# Fitting a Minibinder to a Tetratricopeptide Repeat Protein

The starting design is an 81-residue helical minibinder, and its target is a tetratricopeptide repeat protein from an unclassified Mesorhizobium. Nothing here is measured in a lab: every structure and every effect on binding comes from a model.

Target sequence: MGEYARAIDDLSHSISLDPKNAATYYDRGIVYFYSGALAKARADFEQAATLKPDFAYSAIWLDLAQRRSGVGSHLKGWIGKVDMTKWPAPVIRMLLGEQTPADTLKAADDPDATTKTGQLCEANFYTAELSQLQGRNDEALRLYRAVISDCSKGFGGYDGARSALRELGVTP

Starting design: MSEEEREREIRELKRSFERQAREMARLFKKYGFDDNNFEFHIAMFEEKLESGDGSVEKLREQQRRIFARFRFRIERSLRRE

Structure prediction before any mutation:
Amino acid sequence: MGEYARAIDDLSHSISLDPKNAATYYDRGIVYFYSGALAKARADFEQAATLKPDFAYSAIWLDLAQRRSGVGSHLKGWIGKVDMTKWPAPVIRMLLGEQTPADTLKAADDPDATTKTGQLCEANFYTAELSQLQGRNDEALRLYRAVISDCSKGFGGYDGARSALRELGVTP
Amino acid sequence: MSEEEREREIRELKRSFERQAREMARLFKKYGFDDNNFEFHIAMFEEKLESGDGSVEKLREQQRRIFARFRFRIERSLRRE
């Protein structure tokens, strides 16, 4: 609780220094998302996607925040400038219902081991988020545990996996 | 501040930024840190510096805050349970 408030303060100050920095809105959106302030998270992700529309993750997180809020999602409307030939396009197609989780995981493969590991972590994390939204909590738990087990603590979804495990009543 | 003074200070800030970005990238590699968000911040601040917008004082403070946040994330991730 106190850590979220301090992070929001710092990010809000950074926004006041440069209100056109998409990355800072994206960061604050993430903190709002995990603190449960979903309306504020959506607003920040929309601002990030408006300011830097080719950054795919703003659109992805906006979709997640919208779905968690029970409001309509417009993911297709936010990805017009995203390069859909590169990662994380398979995650976007999965969220659109155009690609299965299994094919998304397969698409995470890469000849570079570091890139492959990061992409597998994202595939597992975002599939867990989707599974949870669909009410498939057992599958979501399995995937969040895989993130905790197999991914760097610096992976952007690591703290989210821990938070989701706590929310679902299990020890991370 | 004169335009010449501002240009000099922006060049110095760019050099400082490049040094800090290289140092942070080394720390990421050393500790196996994998965070697309870092590259996003680097790209956005480079764009801001190239735009010519903003006071030098505000730009320095932005740079300081960016790297302080990532140092904190590394330090936090290294703590053991």
């Amino acid at each position: 609780m106190g850590e979220y408030a301090r992070a929001i303060d710092d990010l809000s100050h950074s926004i006041s220094l440069d209100p056109k920095n998409a990355a800072t809105y994206y960061d604050r959106g993430i903190v709002y998302f995990y603190s449960g302030a979903l309306a504020k998270a959506r607003a920040d992700f929309e601002q990030a996607a408006t300011l830097k529309p080719d950054f795919a993750y703003s659109a992805i997180w906006l979709d997640l925040a919208q779905r968690r809020s029970g409001v309509g999602s417009h993911l297709k409307g936010w990805i017009g400038k995203v390069d859909m030939t590169k990662w994380p396009a398979p995650v976007i197609r999965m969220l659109l219902g155009e690609q299965t989780p299994a094919d998304t995981l397969k698409a995470a493969d890469d000849p570079d081991a570091t890139t492959k590991t990061g992409q597998l972590c994202e595939a597992n994390f975002y599939t867990a988020e989707l599974s949870q939204l669909q009410g498939r909590n057992d599958e979501a738990l399995r995937l969040y545990r895989a993130v905790i087990s197999d991914c760097s603590k610096g992976f952007g979804g690591y703290d989210g996996a821990r938070s989701a495990l706590r929310e679902l009543g299990v020890t991370p | 501040m004169s335009e010449e003074e501002r240009e000099r200070e922006i060049r110095e800030l760019k050099r400082s930024f490049e040094r800090q970005a290289r140092e942070m990238a080394r720390l990421f590699k050393k500790y196996g840190f994998d965070d697309n968000n870092f590259e996003f911040h680097i790209a956005m601040f480079e764009e801001k510096l190239e735009s010519g917008d903003g006071s030098v004082e505000k730009l320095r403070e932005q740079q300081r805050r960016i790297f302080a946040r990532f140092r904190f994330r590394i330090e936090r991730s290294l703590r053991r349970e």

The binder lays its second and third helices against the target. On helix 2, Phe40 nestles among the target's Ala22, Ala23, Tyr26, Lys52 and Phe55. Helix 3 presents a row of arginines to the target's Glu3, Asp10 and Asp27. Each mutant below is built on the running best, initially this design, and compared with it.

## Around the target's Asp27 and Asp10

Adding Asn37 to Asp, His41 to Phe and Arg73 to Ser to the binder should, by prediction, make binding far weaker. The mutant has no reliable docked structure. All three original residues form hydrogen bonds or a salt bridge with the target's Asp27, so the likely trouble is removing those partners while bringing another negative charge close.

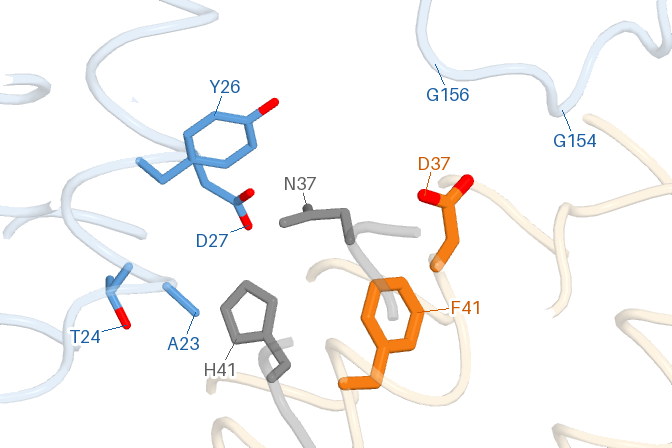
Asn37 to Asp and His41 to Phe, overlaid on the earlier pose near the target's Tyr26 and Asp27, with old side chains gray, new ones orange and target residues blue. Dashes in these pictures mark polar contacts in a single prediction; only those that persist from model to model count as bonds in the text.

Arg69 to Pro is likely, in the model, to be detrimental to binding. The arginine lies against the target's Asp10 and Leu11, forming a salt bridge with Asp10 and a hydrogen bond with Ser14. Proline keeps no lasting contact and tends to distort helices, and the binder's Arg65 and Arg76 lose their salt bridges too.

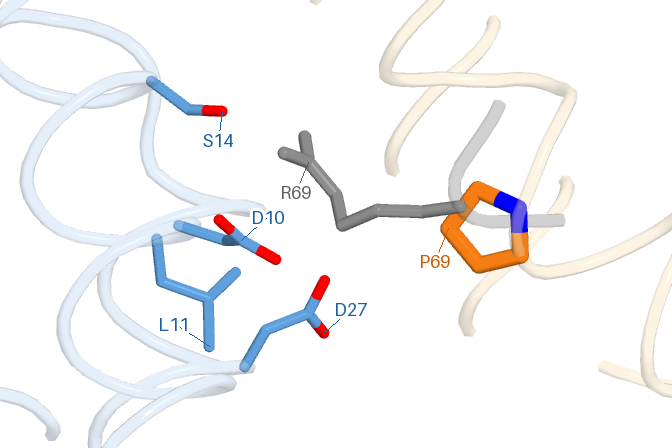
Arg69 to Pro beside the target's Asp10, Leu11, Ser14 and Asp27.

Gly32 to Arg, Arg69 to Lys and Arg76 to Gln together seem to leave predicted affinity intact. Loop position 32 still hydrogen-bonds to the target's Ser152 through its backbone, while Gln76 gives up the salt bridge to the target's Glu3. Lys69 pairs with the target's Asp27 instead of Asp10, suggesting that a positive charge here can serve either acid.

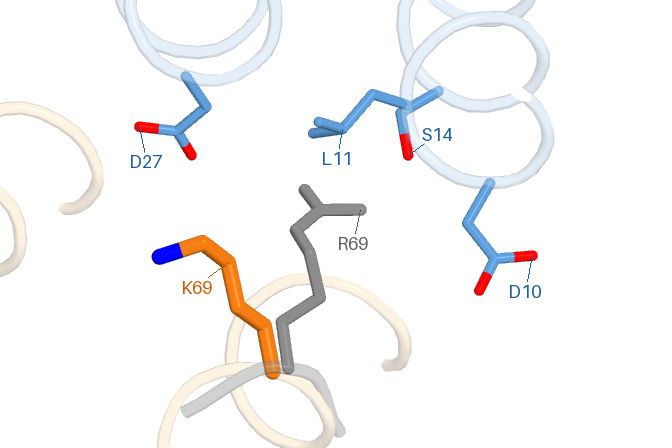
Arg69 to Lys among the target's Asp10, Leu11, Ser14 and Asp27.

## Helix 2 and the loop before it

Next comes Asn37 to Tyr with Phe40 to Arg and Lys48 to Glu, whose predicted binding is much weaker than that of the running best. No convincing complex emerges. Arginine replaces a ring in a largely nonpolar pocket, glutamate puts an acid where lysine paired with the target's Asp18, and tyrosine adds bulk by the target's Tyr26. Any of these could contribute.

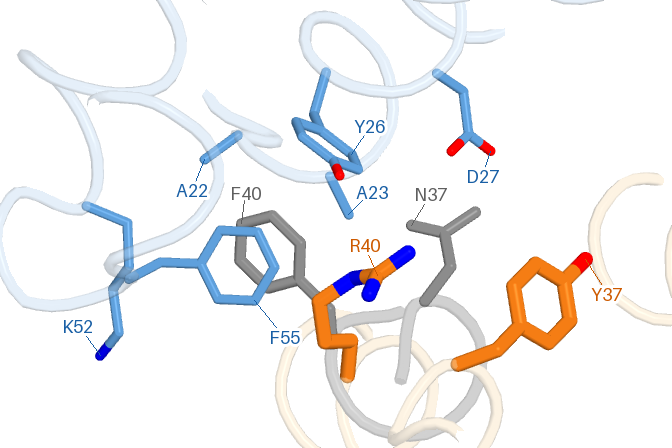
Phe40 to Arg and Asn37 to Tyr, overlaid on the earlier pose near the target's Ala23, Tyr26, Asp27 and Phe55.

For Phe33 to Thr, the computed outcome is flat for binding. Threonine rests on the target's Gly154 as phenylalanine does, so this loop contact apparently needs no large ring.

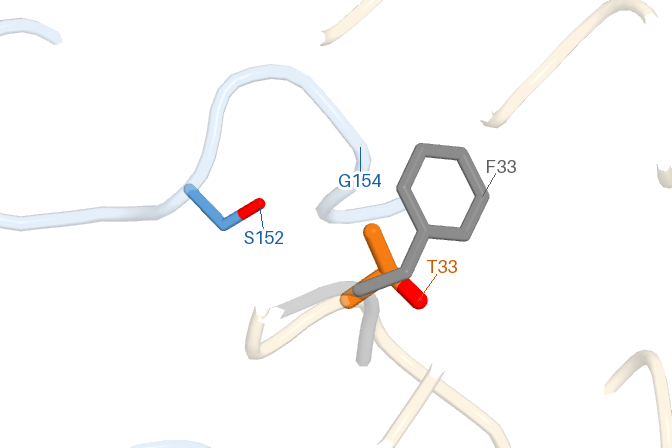
Phe33 to Thr beside the target's Ser152 and Gly154.

## Along helix 3

Think of Gln62 to Trp as a large predicted downgrade to binding. Glutamine touches the target's Leu17 and Asp18 and hydrogen-bonds to the latter. Tryptophan lies against Asp18 and Asn21 without that bond, and the binder's distant Gly32 lets go of the target's Ser152. The ring may be bulky enough to shift the whole binder.

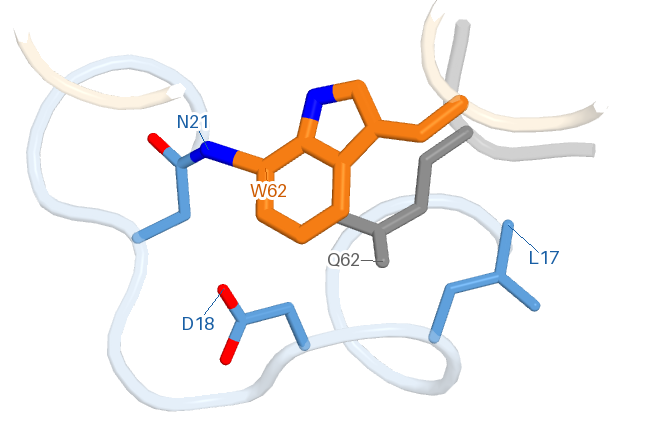
Gln62 to Trp near the target's Leu17, Asp18 and Asn21.

Combining Glu61 to Ala, Arg73 to Asn and Glu81 to Met is expected to make binding far weaker. The model cannot settle on a placement. Originally Glu61 leans on the target's Leu17, Arg73 pairs with its Asp27, and the terminal Glu81 has no stable partner. Losing the first two contacts is a plausible cause, though the mutations cannot be separated.

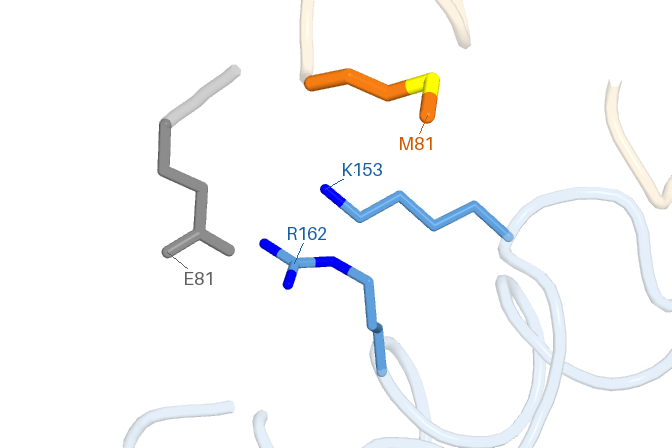
Glu81 to Met, overlaid on the earlier pose near the target's Lys153 and Arg162.

## The start of helix 2

Asn36 to His is likely beneficial for binding, the model says, and this mutant becomes the running best. Asparagine hydrogen-bonds to the target's Tyr57 and Glu122. Histidine keeps the Glu122 bond, adds one to the target's Tyr26, and packs against both Phe55 and Tyr57 there. A polar ring seems well suited to a site that mixes aromatics with an acid. The binder's Arg73 now bonds to the backbone of the target's Gly154.

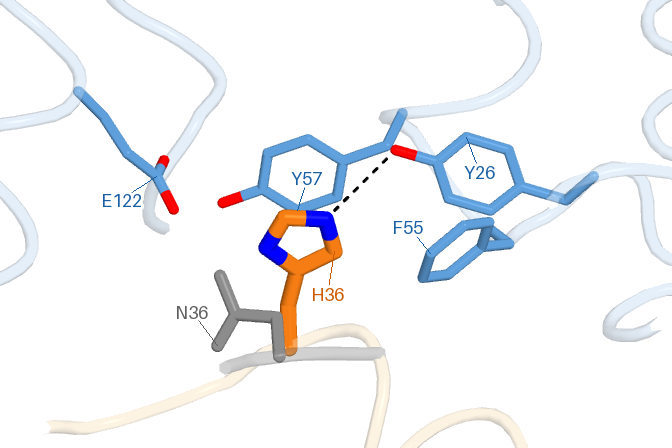
Asn36 to His among the target's Tyr26, Phe55, Tyr57 and Glu122.

## The far half of helix 3 and the tail

Glu81 to Ala seems to leave computed affinity unchanged. Either residue only grazes the target's Lys153, so there is little to gain or lose.

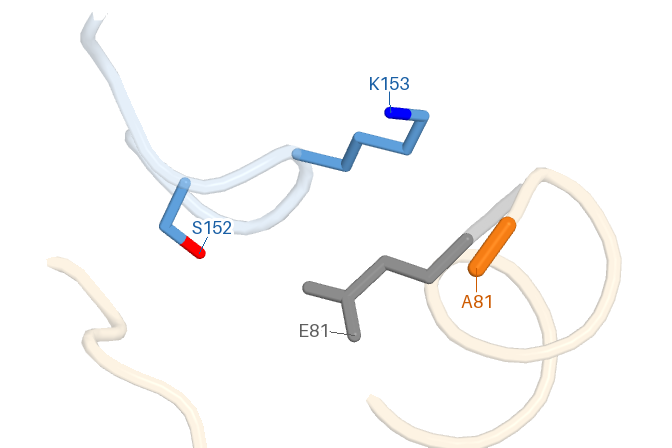
Glu81 to Ala near the target's Ser152 and Lys153.

With Arg73 to Lys, modelled binding is on par with the running best. Lysine merely brushes the target's Gly154, and the binder's His36 loses its bond to the target's Tyr26. Neither hydrogen bond looks essential.

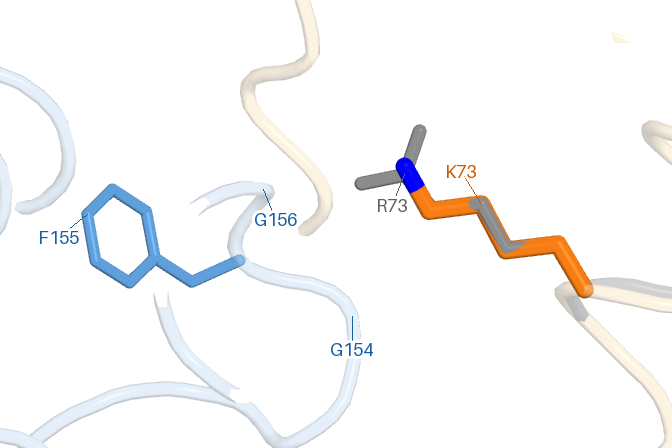
Arg73 to Lys beside the target's Gly154, Phe155 and Gly156.

The computed outcome of Arg69 to Phe is strongly negative for binding. Arginine's links to the target's Asp10, Leu11 and Ser14 disappear, and the ring hardly reaches Asp27. Taken with the proline and lysine mutants, this suggests that the acidic patch wants a positive charge.

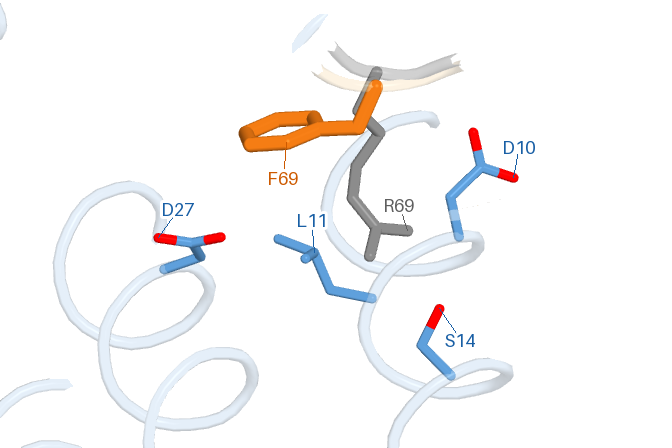
Arg69 to Phe among the target's Asp10, Leu11, Ser14 and Asp27.

Think of Ser77 to Arg as a neutral mutation for predicted binding. Arginine makes fuller contact with the target's Lys153 than serine does, but the binder's Arg73 loses its bond to the target's Gly154. Extra contact need not mean extra affinity.

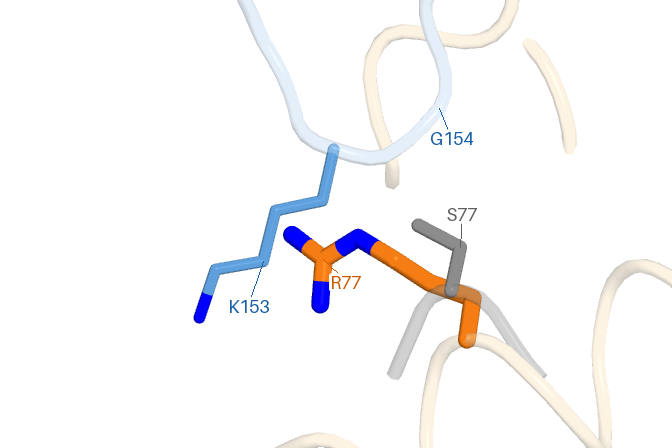
Ser77 to Arg beside the target's Lys153 and Gly154.

## Near the target's Lys52 and Gly154

Introducing Met44 to Arg on helix 2 should, by the model's account, weaken binding. Methionine fits against the target's Asn21, Ala22 and Lys52, whereas arginine swings toward its Lys20 and forms a salt bridge with Asp18. Meanwhile the binder's Phe40 leaves the target's Tyr26, and its Glu47 parts from the target's Lys52. One new ion pair apparently cannot repay the disturbance.

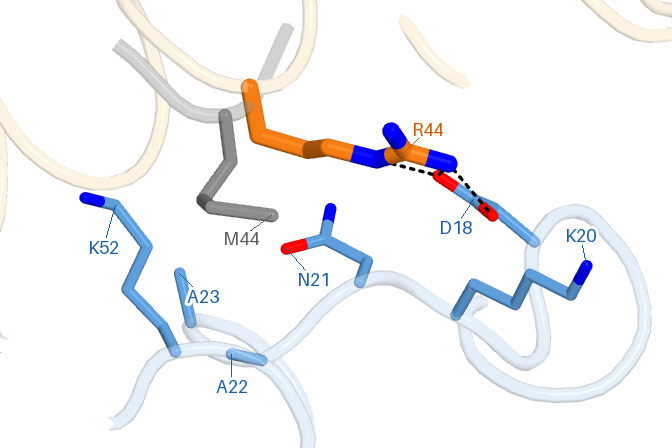
Met44 to Arg near the target's Asp18, Lys20, Asn21, Ala22 and Lys52.

Arg73 to Glu is predicted to be detrimental to binding. Glutamate loses the bond to the target's Gly154 and finds no replacement. The binder's Arg65 and Arg69 both drop their salt bridges to the target's Asp10, with Arg69 turning to Asp27. Since lysine is tolerated at 73, the reversed charge is the likelier problem.

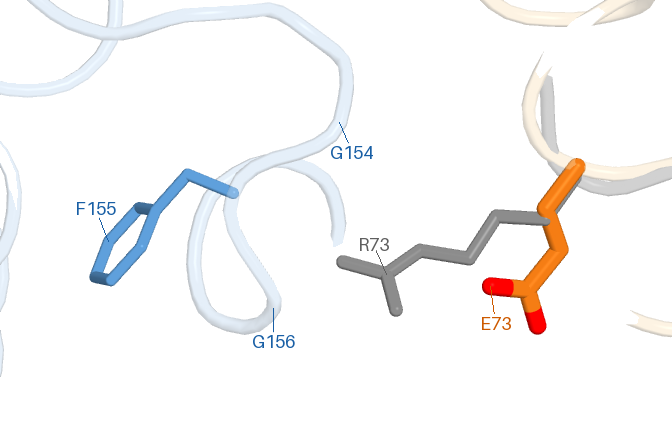
Arg73 to Glu beside the target's Gly154, Phe155 and Gly156.

## The target's Tyr26 and the rim of the interface

Asn37 to Val, Gly54 to Leu and Arg80 to Tyr together seem to enhance modelled affinity, and all three carry forward as the running best. Valine trades a hydrogen bond to the target's Asp27 for packing on its Tyr26. Leu54, in a loop, reaches the target's Asp18, where glycine had no lasting contact. In the tail, Tyr80 keeps arginine's contacts with the target's Lys153 and Tyr158, swaps the Asp159 salt bridge for a hydrogen bond, and also lies against Arg162. Added packing may explain the gain, but no single mutation can claim it.

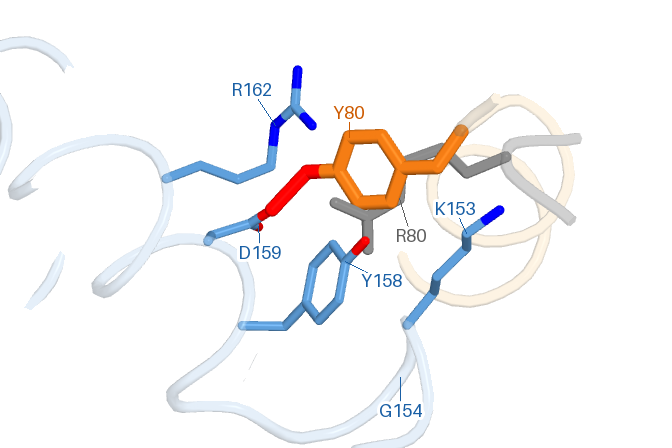
Arg80 to Tyr among the target's Lys153, Tyr158, Asp159 and Arg162.

For the loop mutant Asp34 to Pro, predicted binding matches the running best. Aspartate touches the target's Phe155 and bonds to its Gly156 backbone, but sits close to the like-charged Glu122. Proline touches the target's Thr114 instead, so lost contacts and relieved repulsion may cancel.

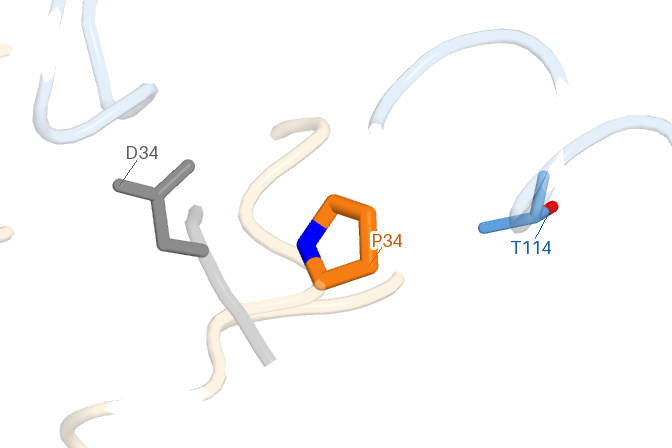
Asp34 to Pro near the target's Thr114, with the old binder overlaid on the new pose.

Computed together, Arg22 to Lys, Gln62 to Leu and Ser77 to Ala come out flat for binding. Position 22, on helix 1, has no steady partner either way, and Ala77 still touches the target's Lys153. Leu62 exchanges glutamine's hydrogen bonds, now made to the target's Ser14, for packing on Ser14 and Leu17. Size may matter more than polarity here.

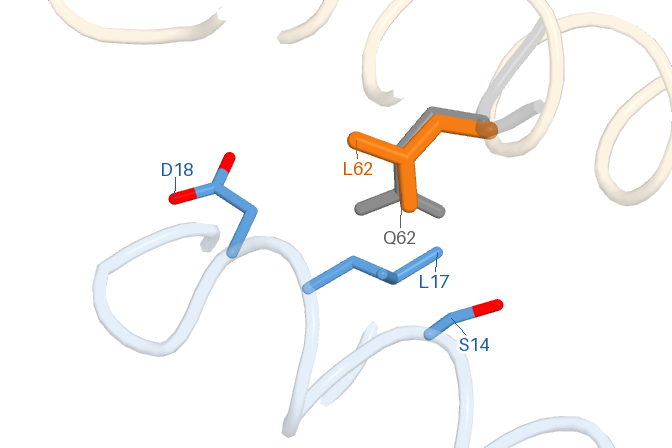
Gln62 to Leu beside the target's Ser14, Leu17 and Asp18.

Think of Asp34 to Pro, Gln62 to Leu and Tyr80 to Arg as a neutral set for predicted binding. Pro34 touches the target's Gly118, and Leu62 again covers its Ser14 and Leu17. Arg80 regains the salt bridge to the target's Asp159 but approaches the like-charged Arg162. In this combination, at least, tyrosine is dispensable.

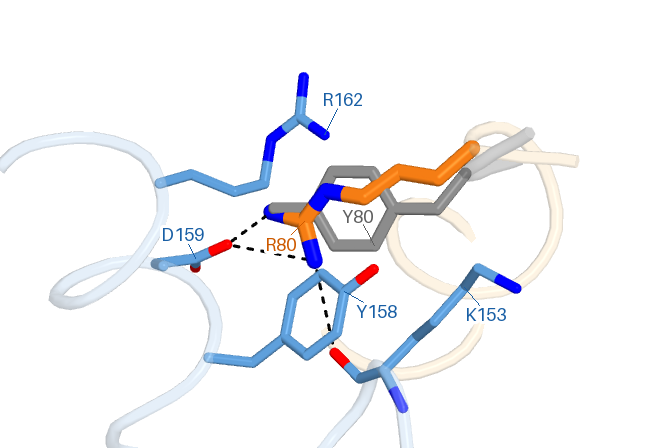
Tyr80 to Arg among the target's Lys153, Tyr158, Asp159 and Arg162.

## What this target wants

The best design overall carries Asn36 to His, Asn37 to Val, Gly54 to Leu and Arg80 to Tyr. It is predicted to bind far better than the start, with a confidently modelled interface.

Final design: MSEEEREREIRELKRSFERQAREMARLFKKYGFDDHVFEFHIAMFEEKLESGDLSVEKLREQQRRIFARFRFRIERSLRYE

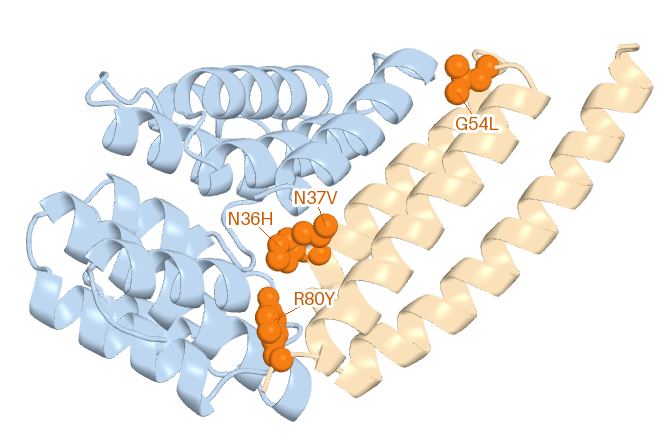
The final complex, with the target pale blue, the binder pale orange and side chains that differ from the start as orange spheres.

On binder helix 2, the predictions favor a polar ring at 36, between the target's aromatics and Glu122, and uncharged packing at 44. Val37 and Phe40 cover the target's Tyr26, while His41, Glu47 and Lys48 pair with its Asp27, Lys52 and Asp18. Support for those five comes only from contacts and combined mutations, as it does for Leu54 and Tyr80 at the rim.

On helix 3, the predictions favor a positive charge at 69, alongside Arg65 on the target's acidic patch, arginine or lysine at 73, and a medium-sized residue at 62. Binder positions 33, 34, 77 and 81 tolerate the changes tried. The predictions argue against tryptophan at 62, proline or phenylalanine at 69, glutamate at 73, arginine at 44, and stripping the target's Asp27 of several partners at once.